# Mutating a minibinder against mitomycin resistance protein McrB

The target is the bacterial mitomycin resistance protein McrB.

Target sequence: MSPDKVQRSKLNTLTDLPNVGKAVAEDLALLGITQPQDLAGQDAYEMYDRLCSLTSTRHDPCMIDIFLSLVDFMQGNEPKPWWHFTEQRKAFLADK

Starting binder sequence: SEARLERRARLLLRMIRASPAFAGETEDDKELMAQIAVHSIADGDFNGASVPVFLRAAFRRALRSHLRRVRRRQ

Co-folded model of the target and the binder:
Amino acid sequence: MSPDKVQRSKLNTLTDLPNVGKAVAEDLALLGITQPQDLAGQDAYEMYDRLCSLTSTRHDPCMIDIFLSLVDFMQGNEPKPWWHFTEQRKAFLADK
Amino acid sequence: SEARLERRARLLLRMIRASPAFAGETEDDKELMAQIAVHSIADGDFNGASVPVFLRAAFRRALRSHLRRVRRRQ
Repeated sequence: MSPDKVQRSKLNTLTDLPNVGKAVAEDLALLGITQPQDLAGQDAYEMYDRLCSLTSTRHDPCMIDIFLSLVDFMQGNEPKPWWHFTEQRKAFLADK
Repeated sequence: SEARLERRARLLLRMIRASPAFAGETEDDKELMAQIAVHSIADGDFNGASVPVFLRAAFRRALRSHLRRVRRRQ
């Protein structure tokens, strides 16, 4: 769902989350994440590594930014476009 | 710039909507594919390319990623 349409009082399914459509919801389901509450305490970088392992595919790094946006939203922050997290991801990966 | 990438994402989305290869995908998924492809191409060698060259590269990337995902569903 586009971040500007997200309503925290109406989080019933994964596609109610910011930046999540059917394709991202399928990826989350592979990770064992089938409802919004399952994102609590998750780490975006660990989620990305698991997704790549489970699918035997190196996914676009923008998927990390999407997962960062979800973890950030579930911490109580406002919904944001995933590309607002790109600089954070690049800085984190450069320091590793 | 964010405005430049947003304009190119809207242009790519029109190309995706017109393509039979993406038929059956939701609007949310088409929007996401366009945004990912545009940002990925802007990070690479095509950042300074003309709009038509940039959009061809972005469309190819979106299509490749899409076809890989479709195969995984089967």

All structures and effects on binding described here are a prediction model's estimates, presumably sensible but never measured.

## 1. Position 39

The first mutant changes H to R at position 39, in the binder's second helix, and scores above the starting design. Both side chains rest against the target's W82 and W83. Arginine may suit these tryptophans better because its flat, positively charged tip interacts well with aromatic rings. This mutant becomes the working design.

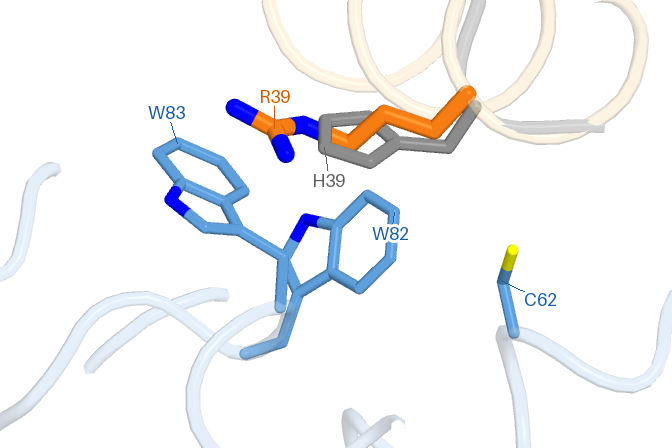
H to R at position 39, with the old side chain in gray, the new one in orange, and target residues C62, W82 and W83 in blue. The close-ups each come from a single predicted structure, whose polar contacts are dashed; some don't hold up in repeat predictions, and the text doesn't count them.

## 2. Positions 32 and 72

With L to W at position 32 (helix 2) and R to Q at position 72 (helix 3), predicted affinity falls steeply. Beforehand, L32 lies against target W82, while R72 pairs with target D27 and touches T55. The mutant cannot be placed reliably. Crowding by the tryptophan, loss of the salt bridge, or both could be responsible, and neither mutation is kept.

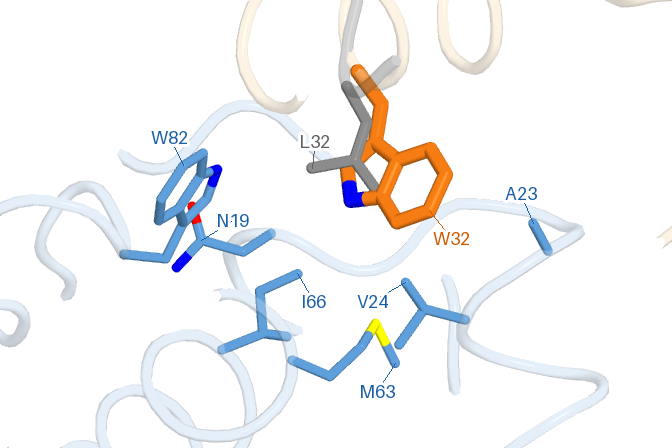
L to W at position 32, with target residues including M63, I66 and W82.

## 3. Positions 9 and 49

Combining A to S at position 9 (helix 1) with A to T at position 49 (a loop) gives a mutant that ranks better. Neither position holds a consistent target contact before or after, and binder L32 loses its packing against target W82, so the contacts do not explain the gain. Both mutations join the working design.

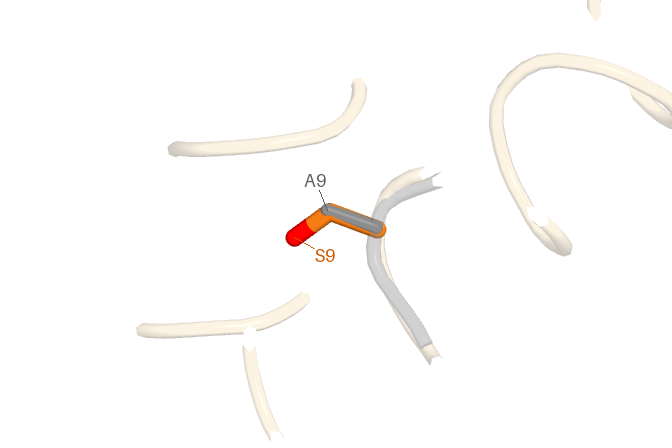
A to S at position 9, with no target residue near enough to show.

## 4. Position 43

Changing D to N at position 43, in helix 2, makes the modelled interface deteriorate sharply. The aspartate forms a salt bridge with target K90, whereas asparagine only grazes T86 and K90. Binder D29 also loses its packing against target G21. Since the two side chains are similar in shape, the missing charge is the likely cause. D43 stays.

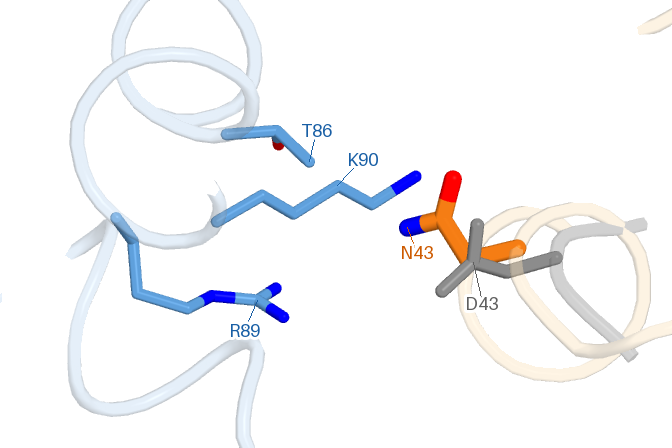
D to N at position 43, beside target T86, R89 and K90.

## 5. Positions 16 and 57

This mutant carries I to L at position 16 (helix 1) and A to R at position 57 (helix 3). It scores below the working design and is dropped. Neither position engages the target steadily in either form, leaving the decline unexplained by contacts.

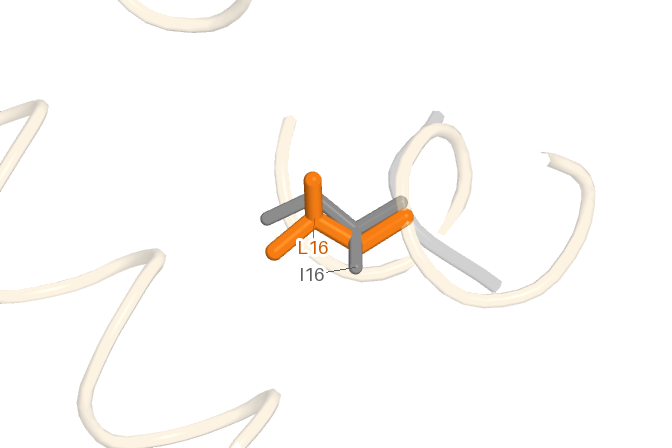
I to L at position 16, with no target residue in range.

## 6. Positions 28 and 69

With D to G at position 28 (helix 2) and R to Q at position 69 (helix 3), the mutant is expected to be a much weaker binder. Glycine gives up a faint contact with target M1. Glutamine preserves arginine's hydrogen bond to the target's A23 backbone and makes one to E26, but the salt bridges to E26 and D27 disappear. Binder D29 and I36 also lose contacts. Lost charge pairing or a helix loosened by glycine could account for this, and both mutations are discarded.

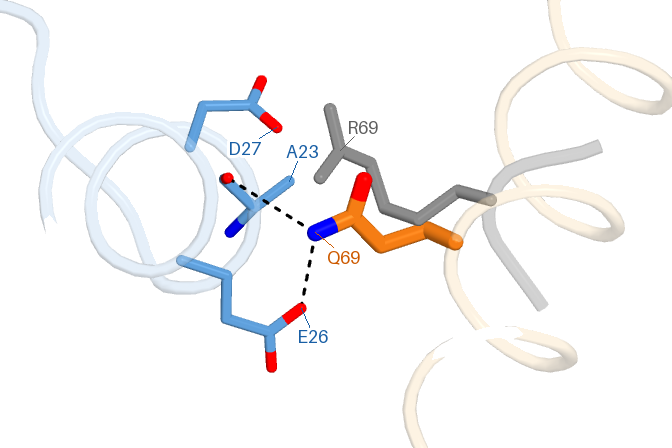
R to Q at position 69, near target A23, E26 and D27.

## 7. Position 12

A lone change of L to M at position 12, in helix 1, ranks worse and is not retained. Neither residue has a lasting target contact, so any effect is presumably indirect, perhaps through the binder's own packing.

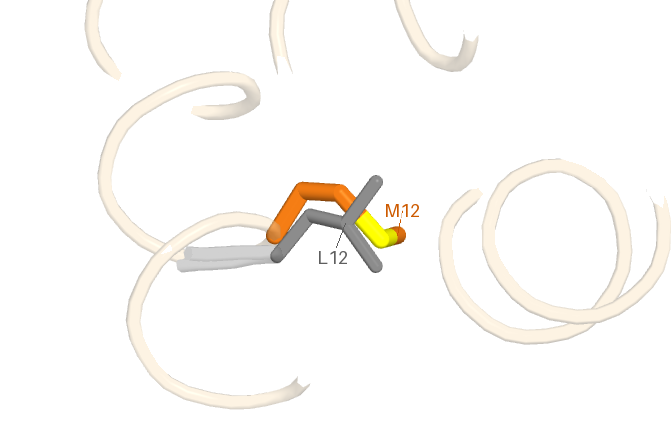
L to M at position 12, with no target residue close by.

## 8. Position 29

After D to S at position 29, in helix 2, predicted affinity falls a long way. Serine keeps aspartate's hydrogen bonds to the backbone of target K22 and A23 but no longer packs against G21 and K22. Binder R69 also loses its hydrogen bond to target A23. A target helix begins here, and the exposed backbone NH groups at a helix start favor negative charge, which may be why aspartate fits better. D29 remains.

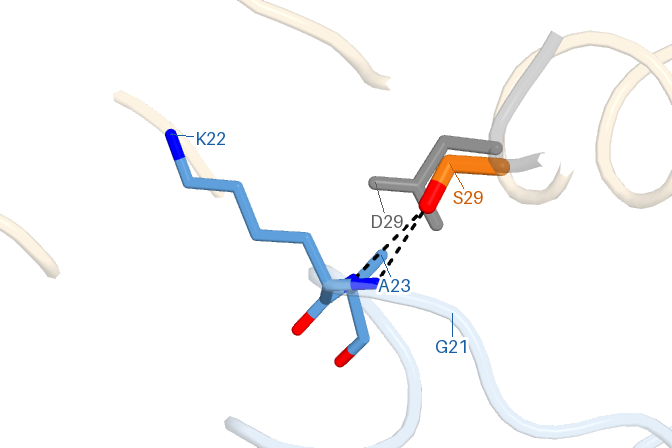
D to S at position 29, facing target G21, K22 and A23.

## 9. Positions 29 and 69

Pairing D to P at position 29 with R to M at position 69 scores far below the working design. No dependable binding arrangement emerges. Proline cannot reproduce aspartate's hydrogen bonds to the target backbone, and methionine cannot form salt bridges with target E26 and D27. Either loss might be enough, and the pair is rejected.

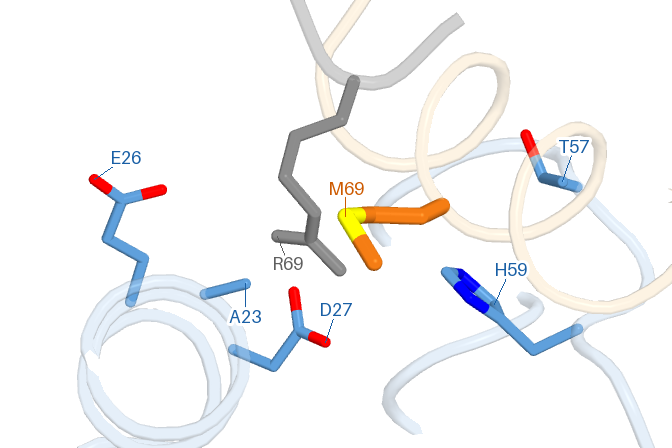
R to M at position 69, overlaid on the earlier design's pose, with target residues including A23, E26 and D27.

## 10. Positions 12 and 73

The mutant with L to F at position 12 and R to L at position 73 (helix 3) ranks far worse and is set aside. Position 12 still has no stable target contact. At position 73, a salt bridge with target E26 dwindles to a glancing touch, and binder I36 loses its packing against target D60 and C62. The lost charge is a plausible cause, though the bulkier F12 may contribute.

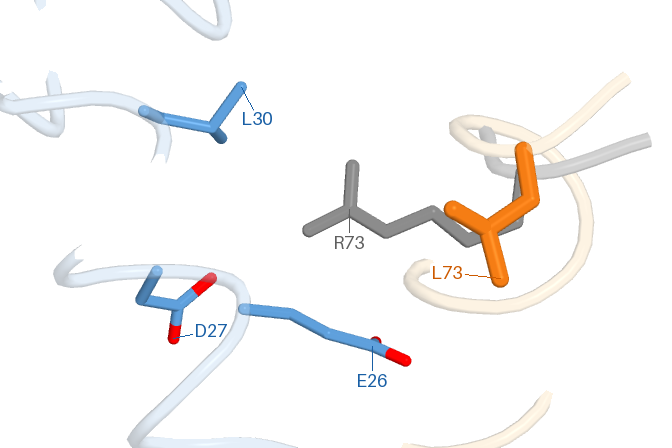
R to L at position 73, alongside target E26, D27 and L30.

## 11. Position 14

Changing R to K at position 14, in helix 1, leaves predicted affinity essentially unchanged. This is consistent with a swap that conserves charge at a position with no persistent target contact. The working design keeps R14.

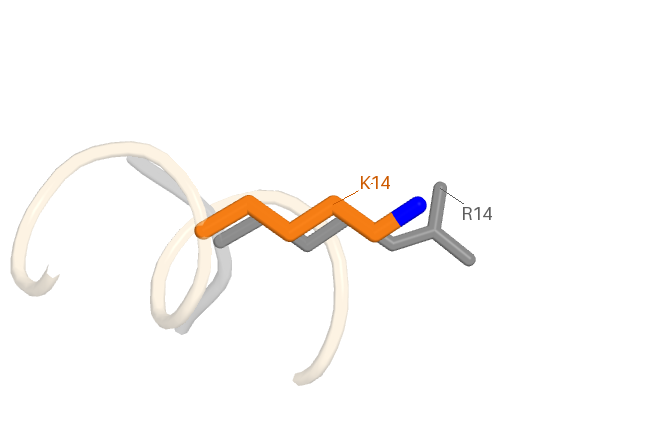
R to K at position 14, with no target residue near enough to draw.

## 12. Positions 39 and 73

With R to M at position 39 and R to H at position 73, the modelled interface deteriorates. Methionine stays against target W82 but loses W83, while histidine only brushes target E26, arginine's former salt bridge partner. Binder Q35 gains a hydrogen bond to target W82, apparently too little to compensate. The two effects cannot be separated, and both arginines stay.

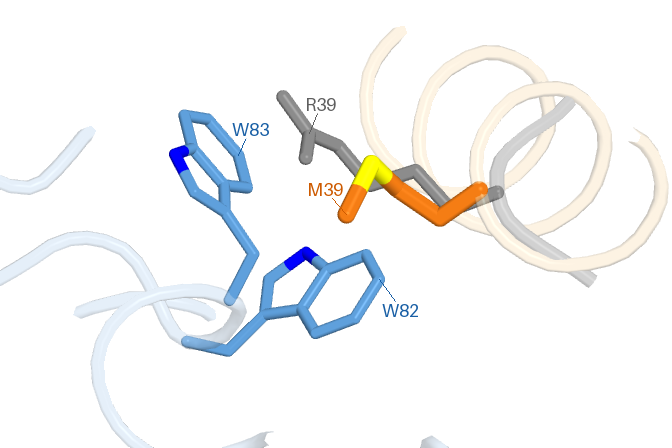
R to M at position 39, next to target W82 and W83.

## 13. Position 29

On its own, D to N at position 29 is expected to give a far weaker binder. Aspartate's packing and backbone hydrogen bonds give way to marginal contact with target G21, K22 and A23, although binder I36 gains packing against target I66. Asparagine nearly matches aspartate in size, so this result, like the serine mutant, points to charge. D29 is retained.

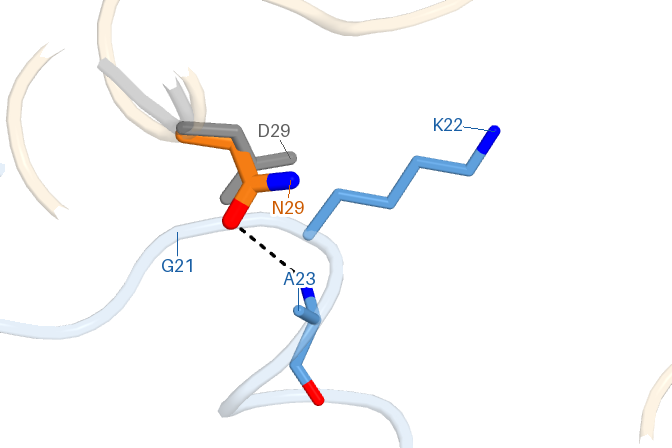
D to N at position 29, with target G21, K22 and A23.

## 14. Positions 12 and 69

Here L to F at position 12 accompanies R to L at position 69, and the mutant scores far below the working design. Its placement on the target is uncertain. Leucine can supply neither arginine's hydrogen bond to target A23 nor its salt bridges to E26 and D27, but F12 may share the blame. Neither mutation carries forward.

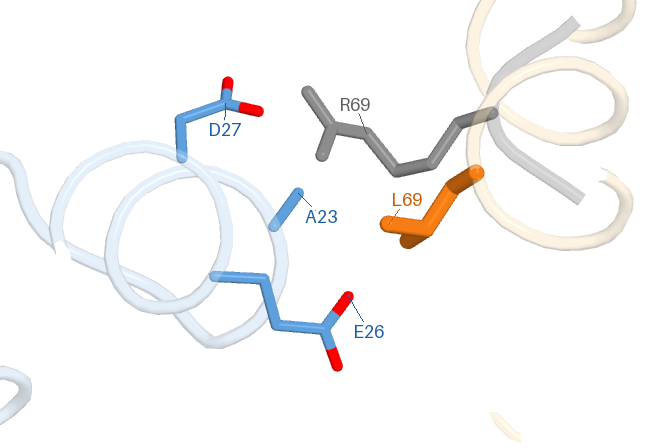
R to L at position 69, by target A23, E26 and D27.

## 15. Positions 28 and 29

Introducing D to P at position 28 and D to F at position 29 lowers predicted affinity drastically. The model finds no convincing way to seat this mutant, which is discarded. D28 had only skimmed target M1, so losing D29's hold on the target's K22 and A23 backbone seems the likelier cause, though proline could also disturb helix 2.

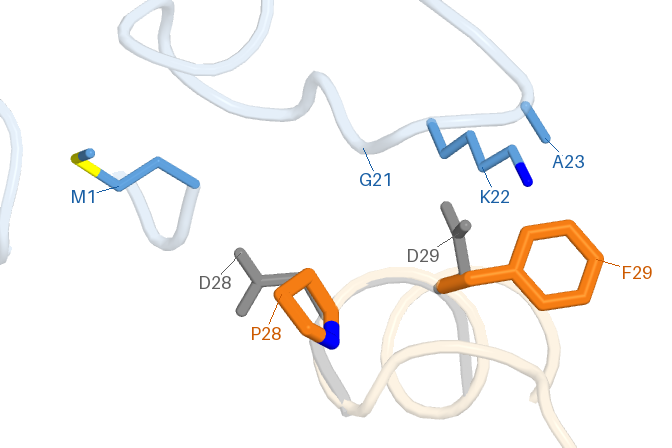
D to P at position 28 and D to F at position 29, overlaid on the earlier design's pose, with target M1, G21, K22 and A23.

## 16. Positions 45 and 54

With D to E at position 45 (a loop) and F to K at position 54 (helix 3), the modelled interface improves greatly. D45 has no steady target partner, whereas the longer glutamate lies against target P61 and forms a salt bridge with R89. Position 54 makes no regular target contact in either form.

The binder also shifts. Its F46 now rests against target D60, and its N47 hydrogen-bonds to target R58 and D60, while binder I36, S40 and R61 let go of D60. Glutamate's extra reach is an appealing explanation, but K54 may help bring about the shift. Both mutations are kept.

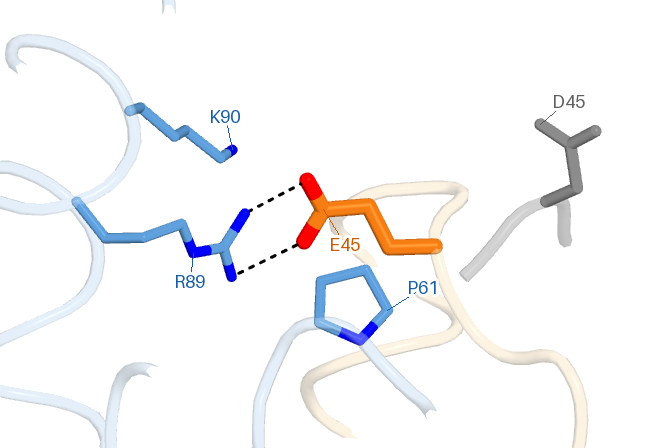
D to E at position 45, with the old binder overlaid on the new pose, near target P61, R89 and K90.

## What McrB wants from a binder

The best design carries S9, R39, E45, T49 and K54. It ranks far better than the start, and its interface is predicted with confidence.

Final binder sequence: SEARLERRSRLLLRMIRASPAFAGETEDDKELMAQIAVRSIADGEFNGTSVPVKLRAAFRRALRSHLRRVRRRQ

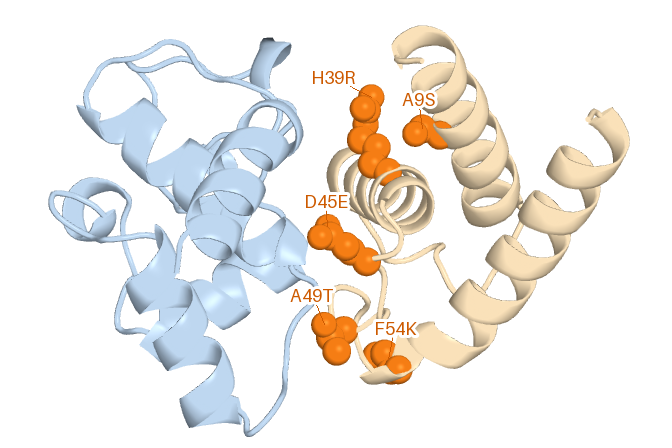
The final complex, with the target in pale blue, the binder in pale orange, and side chains that differ from the start as orange spheres.

The predictions favor acidic binder residues at particular sites: D29 at the helix start by target G21 and K22, D43 opposite target K90, and probably E45 opposite target R89. Binder D28 also pairs with target K5 in the final model. The target's W82 and W83 are covered by binder Q35, I36 and R39, with arginine preferred over histidine at position 39. The binder loop from F46 to S50 gathers around target D60, largely through backbone hydrogen bonds.

The predictions disfavor neutral replacements at positions 29 and 43, even one as similar as asparagine. Mutants that remove binder R69, R72 or R73, which face the target's acidic E26 and D27 in the earlier pose, also rank worse. That evidence is less direct, since each carries a second mutation and these arginines are not among the final pose's main contacts. Positions away from the interface deserve care too, because changing them can move predicted affinity in either direction.